User: The target is a RiboL-PSP-HEPN domain-containing protein from Bacillaceae, and the binder is a 69-residue minibinder.

Target sequence: MKRRITFSGENKSLEDIVNFYNLCKSALLKYKENIKKGLEIPEEFIGFTPEELDQHFKDKIEELENLICLDLLAAVEAKLRMDYLTRVYNRKKDHLSRIFRHIYKEKAERASLDEDILESWKEQYPQAKKYISDYKGALQLRHWLAHGRYWTPKLGKKYDLLTVYTICKNLVDYLQI

Starting design: SDLDSMSTEELKALKERKSRRVKRLLARLKRMGAAGADDEAIDAVKEENDAVQRKLFLVQMKIAERAAQ

Backbone model:
Amino acid sequence: MKRRITFSGENKSLEDIVNFYNLCKSALLKYKENIKKGLEIPEEFIGFTPEELDQHFKDKIEELENLICLDLLAAVEAKLRMDYLTRVYNRKKDHLSRIFRHIYKEKAERASLDEDILESWKEQYPQAKKYISDYKGALQLRHWLAHGRYWTPKLGKKYDLLTVYTICKNLVDYLQI
Amino acid sequence: SDLDSMSTEELKALKERKSRRVKRLLARLKRMGAAGADDEAIDAVKEENDAVQRKLFLVQMKIAERAAQ
């Protein structure tokens, strides 16, 4: 008898992640402005020119944006895996769900996001191919970020926060997951 | 930019208009896919949707920036 995964309820929506980004960015910018006004000048910023301070916080915001990209990509994976398991557990009768039950017999929760879940979506809904391909491309960024950015990535396009958000949002909306 | 000159109320109205546009474009893409529309027509609608989503994100960011002031 196979045990079913109990969903934690801790997976974040894309909106929750963007709201957190906005809060963190606002806090960083407020901190920078307080330093510029002479309020609470930490030792590490003593002697900074205004340009050096601006560049420092620009770099910190870019680091925050990388973490947010990682979180957005992971949130979409969670939605895809939860949809896969929900279709299996509730024994939904559409053709995609029948394919997912076949995969579940062999792999259970260990189904590959790429080769099993996304490939099944693409096969059953060829019109989703572009959105799936865009998300797969962005997952190379996730691997780079999650493993410490130690190599020079061979990315086919620039994956800034705006691009990653758009890719994630379009896929979630199109698949209705 | 144009967003700098808009009030917060105008930005929120723009957010709602763009959100409705995204919803309509995605519904259109689903209908086109089901009807077997050619790839060129689908790609054009996808490109419009991508542009609207990018604009929507920037509007959300501007609203959040003003709330922090």
């Amino acid at each position: 008898m196979k045990r079913r995964i109990t969903f934690s309820g801790e997976n974040k929506s894309l909106e929750d992640i963007v709201n957190f980004y906005n809060l963190c960015k606002s806090a960083l910018l407020k901190y920078k402005e307080n330093i510029k006004k002479g309020l609470e000048i930490p030792e590490e910023f003593i002697g900074f020119t205004p340009e050096e301070l601006d560049q420092h916080f620009k770099d910190k915001i870019e680091e925050l944006e990388n973490l947010i990209c990682l979180d957005l990509l992971a949130a979409v994976e969670a939605k895809l895996r939860m949809d896969y398991l929900t279709r299996v557990y509730n024994r939904k009768k559409d053709h995609l769900s029948r394919i997912f039950r076949h995969i579940y017999k062999e792999k259970a929760e260990r189904a590959s996001l790429d080769e099993d879940i996304l490939e099944s979506w693409k096969e059953q809904y060829p019109q989703a191919k572009k959105y799936i391909s865009d998300y797969k491309g962005a997952l190379q960024l996730r691997h780079w970020l999650a493993h410490g950015r130690y190599w020079t990535p061979k990315l086919g396009k620039k994956y800034d926060l705006l691009t990653v958000y758009t890719i994630c949002k379009n896929l979630v909306d199109y698949l209705q997951i | 930019s144009d967003l700098d000159s808009m009030s917060t109320e105008e930005l929120k109205a723009l957010k709602e208009r763009k959100s409705r546009r995204v919803k309509r474009l995605l519904a259109r893409l689903k209908r086109m896919g089901a009807a077997g529309a050619d790839d060129e027509a689908i790609d054009a609608v996808k490109e419009e949707n991508d542009a609207v989503q990018r604009k929507l994100f920037l509007v959300q960011m501007k609203i959040a920036e003003r709330a922090a002031q």

How does this design sit on the target?

Model: The prediction finds no reliable placement for it. All structures and changes in binding here are computed, not measured.

User: Would Gln53Arg with Phe57Lys strengthen the binder's predicted grip?

Model: No, it weakens the predicted grip, and both replacements are dropped. They add positive charge to the binder's second helix and remove an aromatic ring. Neither design settles into place, so contacts cannot explain the difference.

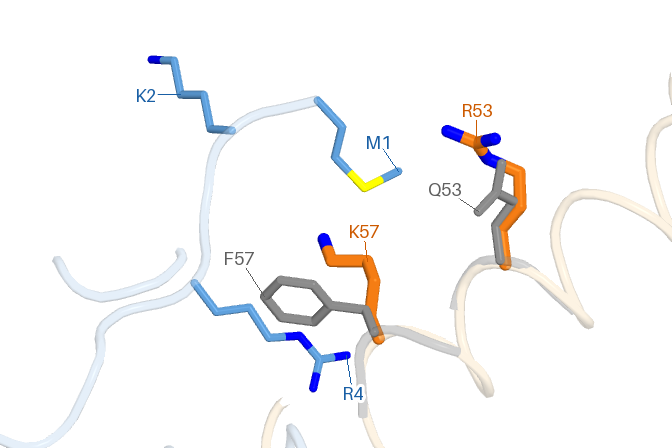
Gln53Arg and Phe57Lys near target Met1, Lys2 and Arg4, with the old binder laid onto the new pose (old side chains gray, new orange, target residues blue). Throughout, dashed lines are the polar contacts of just the one model drawn; the text counts only contacts that most of the models share.

User: Where does the Lys46Gln variant land relative to the running best?

Model: Above it in the predictions, so it becomes the running best. The binder now has a defined placement, with Gln46, on the second helix, hydrogen-bonding to the backbone of target Gln127 and resting against Lys130 and Tyr131. A neutral amide plausibly suits the neighborhood of target Lys130 better than another positive charge.

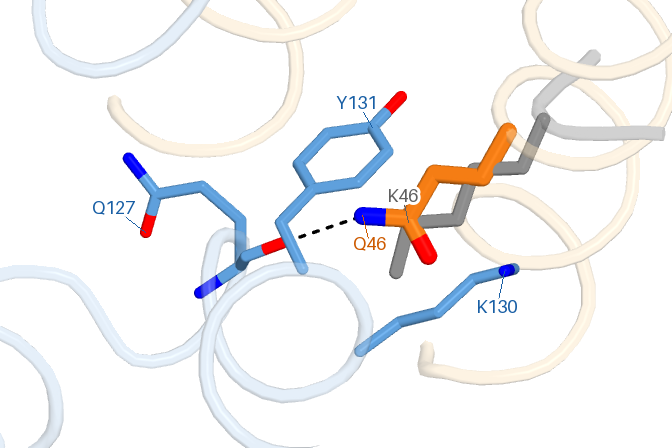
Lys46Gln with target Gln127, Lys130 and Tyr131.

User: Does the binder bind better with Leu26Phe and Leu29Phe?

Model: No, predicted binding is worse, so both leucines stay. On the first helix, Leu26 touches target Asp173 and Leu29 touches Tyr131. The rings reach further, both meeting target Tyr174, and binder Gln60 gains a hydrogen bond to Tyr165. However, binder Lys30 and Asn49 lose theirs to target Gln176 and Tyr131. The extra bulk may displace useful polar contacts.

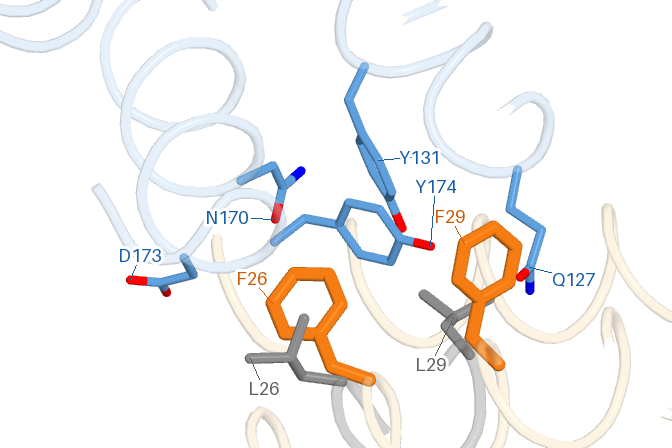
Leu26Phe and Leu29Phe with target Gln127, Tyr131, Asn170, Asp173 and Tyr174.

User: Is binding enhanced by the Ser7Thr variant?

Model: No, it is predicted to be essentially unaltered, and Ser7 stays. Neither side chain makes lasting contact with the target from this binder loop.

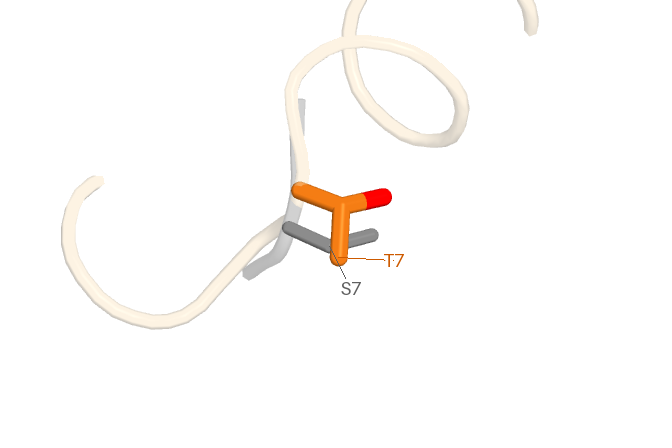
Ser7Thr, with no target residue close enough to draw.

User: Claim: the Asn49His variant and the running best bind about equally. True or false?

Model: False; the variant is predicted to bind worse and is set aside. Asn49, on the second helix, hydrogen-bonds to target Tyr131 and Asn170. With histidine, the binder has no dependable placement, suggesting that the larger ring cannot simply take over the amide's role in these surroundings.

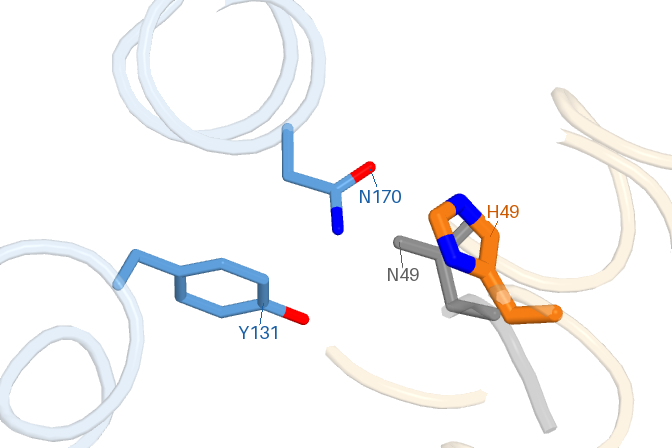
Asn49His with target Tyr131 and Asn170.

User: Would Gly33Ala strengthen the grip?

Model: No, predicted binding stays roughly where it was, and the running best is unchanged. Gly33, on the first helix, only grazes target Gln127. Alanine's methyl group rests against it, but that apparently adds little.

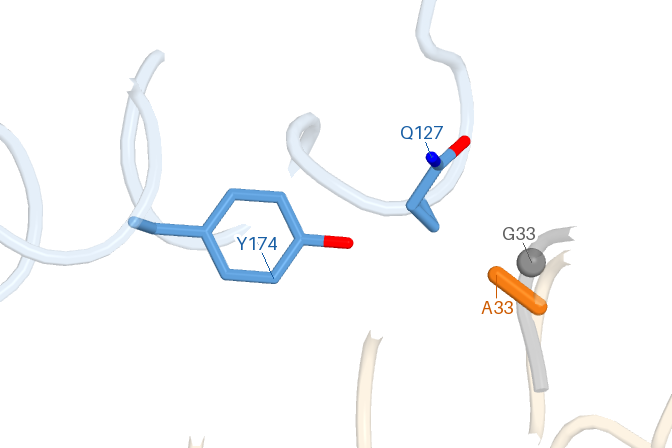
Gly33Ala with target Gln127 and Tyr174.

User: Where does the variant with Ser19Ala and Asn49Tyr land?

Model: Below the running best in predicted binding, so neither is kept. The binder again loses its defined placement. Ser19, on the first helix, has no lasting target contact, so I suspect the bulky tyrosine, which replaces the amide bonded to target Tyr131 and Asn170. The pairing leaves that unproven.

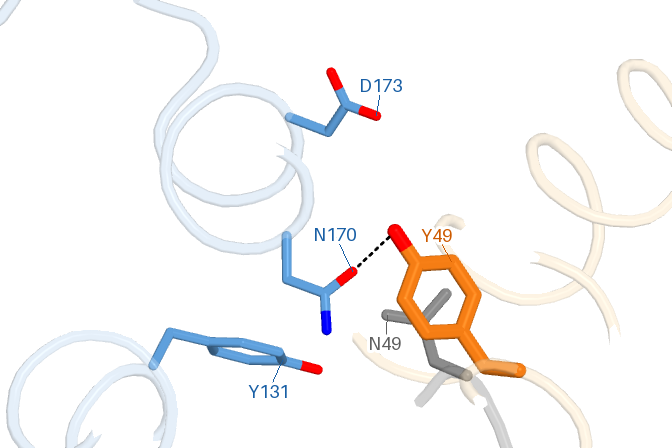
Asn49Tyr with target Tyr131, Asn170 and Asp173.

User: Does the binder bind better with Leu26Met and Phe57Leu?

Model: No, the prediction is about the same, and neither carries forward. Met26 reaches beyond target Asp173 to Asn170 and Tyr174. Leu57 keeps the phenylalanine's contacts with target Val18, Leu162 and Tyr165 but misses Leu161. Hydrogen bonds also shift, with binder Gln46 gaining one to target Tyr131 and Asn49 losing one. Gains and losses may cancel.

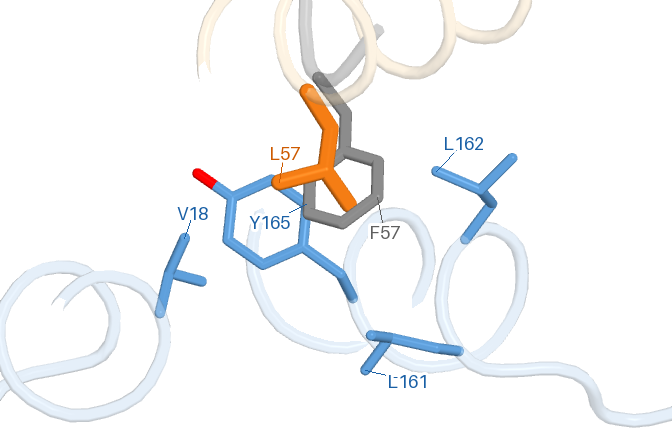
Phe57Leu with target Val18, Leu161, Leu162 and Tyr165.

User: Is binding enhanced by Leu26Thr with Ala64Leu?

Model: No, it is predicted to be diminished, and both are discarded. Leu26 lies against target Asp173 and Ala64, on the second helix, against Asn22; the variant has no reliable placement. Threonine is shorter and less favorable in helices, while leucine may crowd Asn22. Either could be responsible.

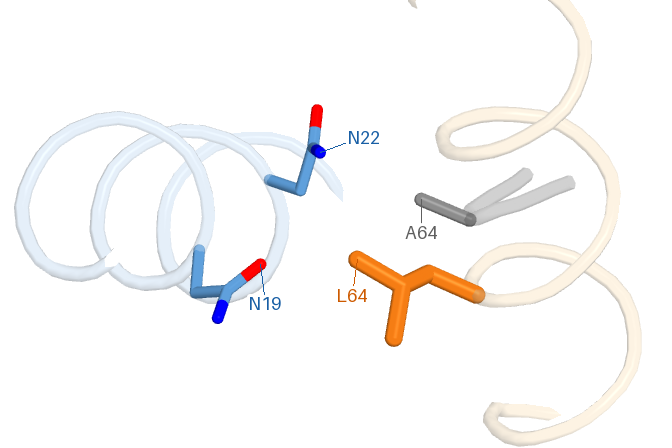
Ala64Leu with target Asn19 and Asn22.

User: Claim: the variant with Phe57Ile and Ala68Val and the running best bind about equally. True or false?

Model: True, about equally in the predictions, so the running best stands. Ile57 keeps target Leu162 and Tyr165 but trades Val18 and Leu161 for Thr166 and Lys169. Ala68 skims target Ser26, whereas Val68 meets Leu23. This largely hydrophobic patch seems to accept different nonpolar side chains at binder position 57.

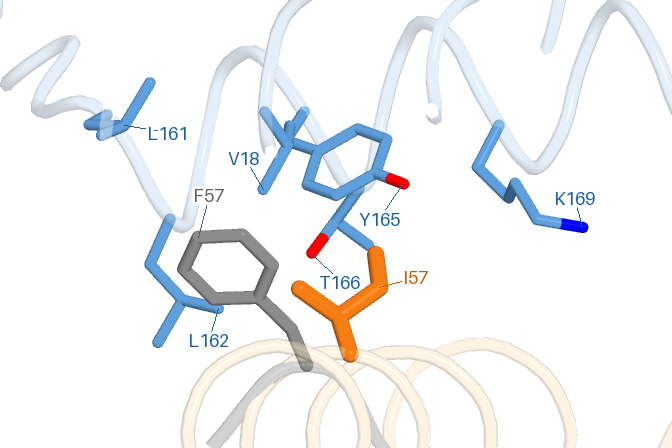
Phe57Ile with target Val18, Leu161, Leu162, Tyr165, Thr166 and Lys169.

User: Would Asn49His with Asp50Thr strengthen the grip?

Model: Yes, it greatly strengthens predicted binding, and both enter the running best. His49 keeps the hydrogen bond to target Tyr131 and presses against Tyr131 and Asn170. Thr50 hydrogen-bonds to Asn170, which Asp50 only brushed. Binder Gln53 also gains contact with target Thr166 and Lys169, and Leu58 with Leu162.

Histidine alone fared worse, so its effect depends on its neighbor. Removing aspartate's charge may let this helix settle closer, but without a variant carrying only Asp50Thr, the credit stays with the pair.

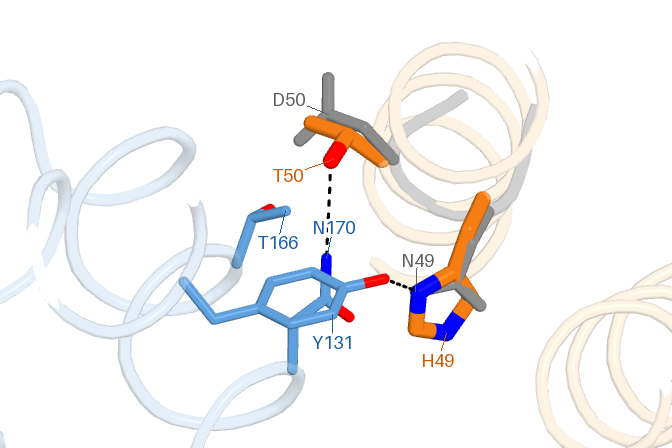
Asn49His and Asp50Thr with target Tyr131, Thr166 and Asn170.

User: Where does the variant with His49Met and Leu58Arg land?

Model: Far below the running best in the predictions, so both are rejected. Met49 still touches target Tyr131 and Asn170 but loses the hydrogen bond to Tyr131. Arg58 scarcely reaches target Leu162, which Leu58 lay against. Losing a polar bond and putting charge beside a hydrophobic residue could each be costly.

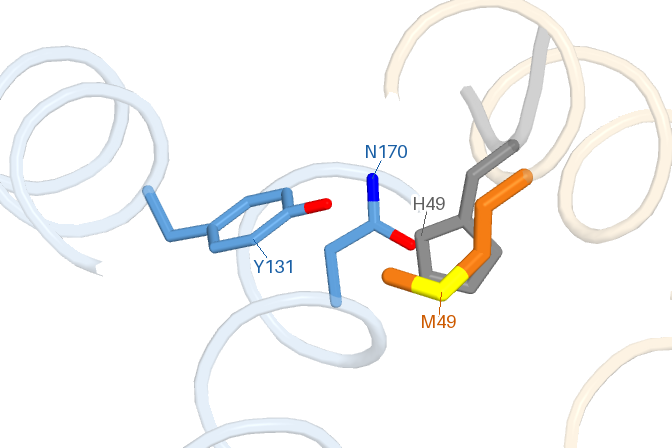
His49Met with target Tyr131 and Asn170.

User: Does the binder bind better with His49Leu and Arg54Ile?

Model: No, predicted binding is much worse, and neither is kept. Leucine cannot reproduce His49's hydrogen bond to target Tyr131. Isoleucine likewise cannot replace that of Arg54, which bonds to target Thr163 while lying along Leu162 and Thr166. The binder loses its defined placement, perhaps because two polar anchors go at once.

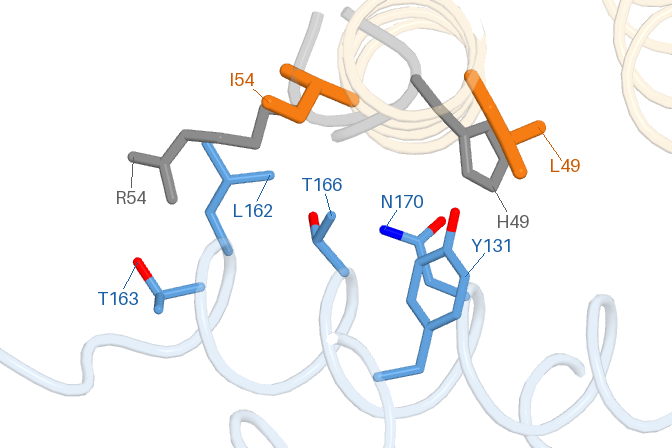
His49Leu and Arg54Ile with target Tyr131, Leu162, Thr163, Thr166 and Asn170.

User: Is binding enhanced by His49Ile with Met61Phe?

Model: No, it is sharply diminished in the predictions, and the running best stays. Ile49 makes only glancing contact with target Tyr131 and Asn170. Met61, on the second helix, nestles against target Val18, Tyr21 and Asn22, whereas Phe61 keeps only Asn22 and adds Lys25. Both rigid replacements appear to fit less well, though their effects cannot be separated.

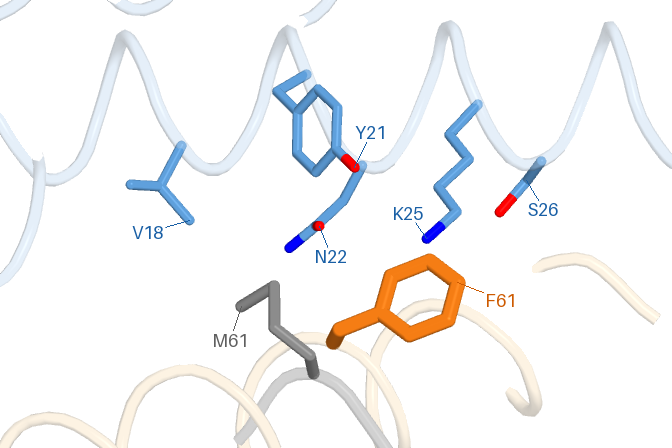
Met61Phe with target Val18, Tyr21, Asn22, Lys25 and Ser26.

User: Claim: the variant with Lys30His and Gly33Ala and the running best bind about equally. True or false?

Model: False; the variant is predicted to bind better and becomes the running best. On the first helix, His30 keeps lysine's contacts with target Tyr174 and Gln176, adding hydrogen bonds to Gln176 and the Tyr174 backbone. Ala33 rests on target Gln127. The hydrogen bond to target Asn170 passes from binder Thr50 to His49. Gly33Ala alone changed little in an earlier design, which points toward His30, although the two may cooperate.

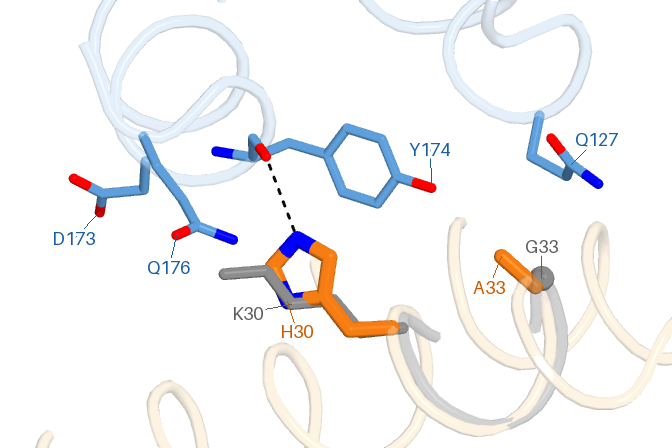
Lys30His and Gly33Ala with target Gln127, Asp173, Tyr174 and Gln176.

User: Would Leu29Phe with Arg54Ala strengthen the grip?

Model: No, it greatly weakens the predicted grip, so both are dropped. Phe29 lies against target Gln127, Tyr131 and Tyr174, where leucine only skimmed the tyrosines. Ala54 keeps target Leu162 but loses Thr166 and the hydrogen bond to Thr163. Losing arginine's reach is a plausible cause, but Phe29 also appeared in an earlier losing pair.

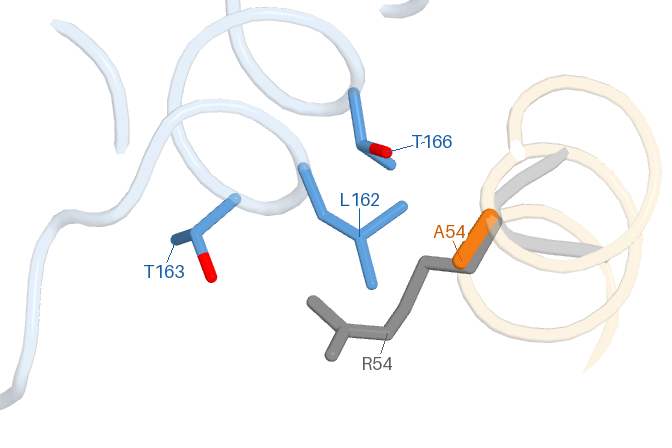
Arg54Ala with target Leu162, Thr163 and Thr166.

User: Which design is best overall?

Model: The one carrying Lys30His, Gly33Ala, Lys46Gln, Asn49His and Asp50Thr. It is predicted to bind far better than the start, with a well-defined interface.

Final design: SDLDSMSTEELKALKERKSRRVKRLLARLHRMAAAGADDEAIDAVQEEHTAVQRKLFLVQMKIAERAAQ

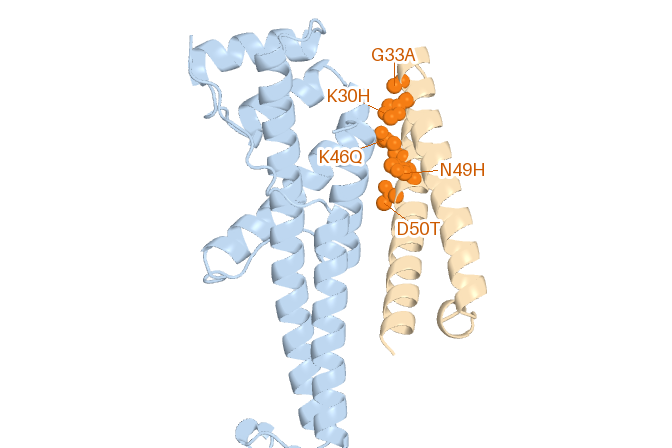
The whole final complex, with the target pale blue, the binder pale orange and side chains that differ from the start as orange spheres.

User: What does this target want from a binder?

Model: The predictions favor hydrogen-bonding side chains at four binder positions: Gln46 for the backbone of target Gln127, His49 for Tyr131 and Asn170, Arg54 for Thr163, and His30 for Tyr174 and Gln176. His49 is favored with threonine beside it at 50, and Gln53 lies across target Thr166, Lys169 and Asn170.

They also favor nonpolar Phe57, Leu58 and Met61 over the target patch formed by Val18, Tyr21, Leu161, Leu162 and Tyr165, with leucine or isoleucine apparently tolerated at 57. Binder Leu26, Ala33 and Ala64 complete the edges.

They argue against lysine at binder position 46 and His49 beside Asp50. More tentatively, since the evidence comes from paired replacements, they disfavor nonpolar residues at 49 or 54, positive charge at 57 or 58, and added bulk such as phenylalanine at 26, 29 or 61 or leucine at 64.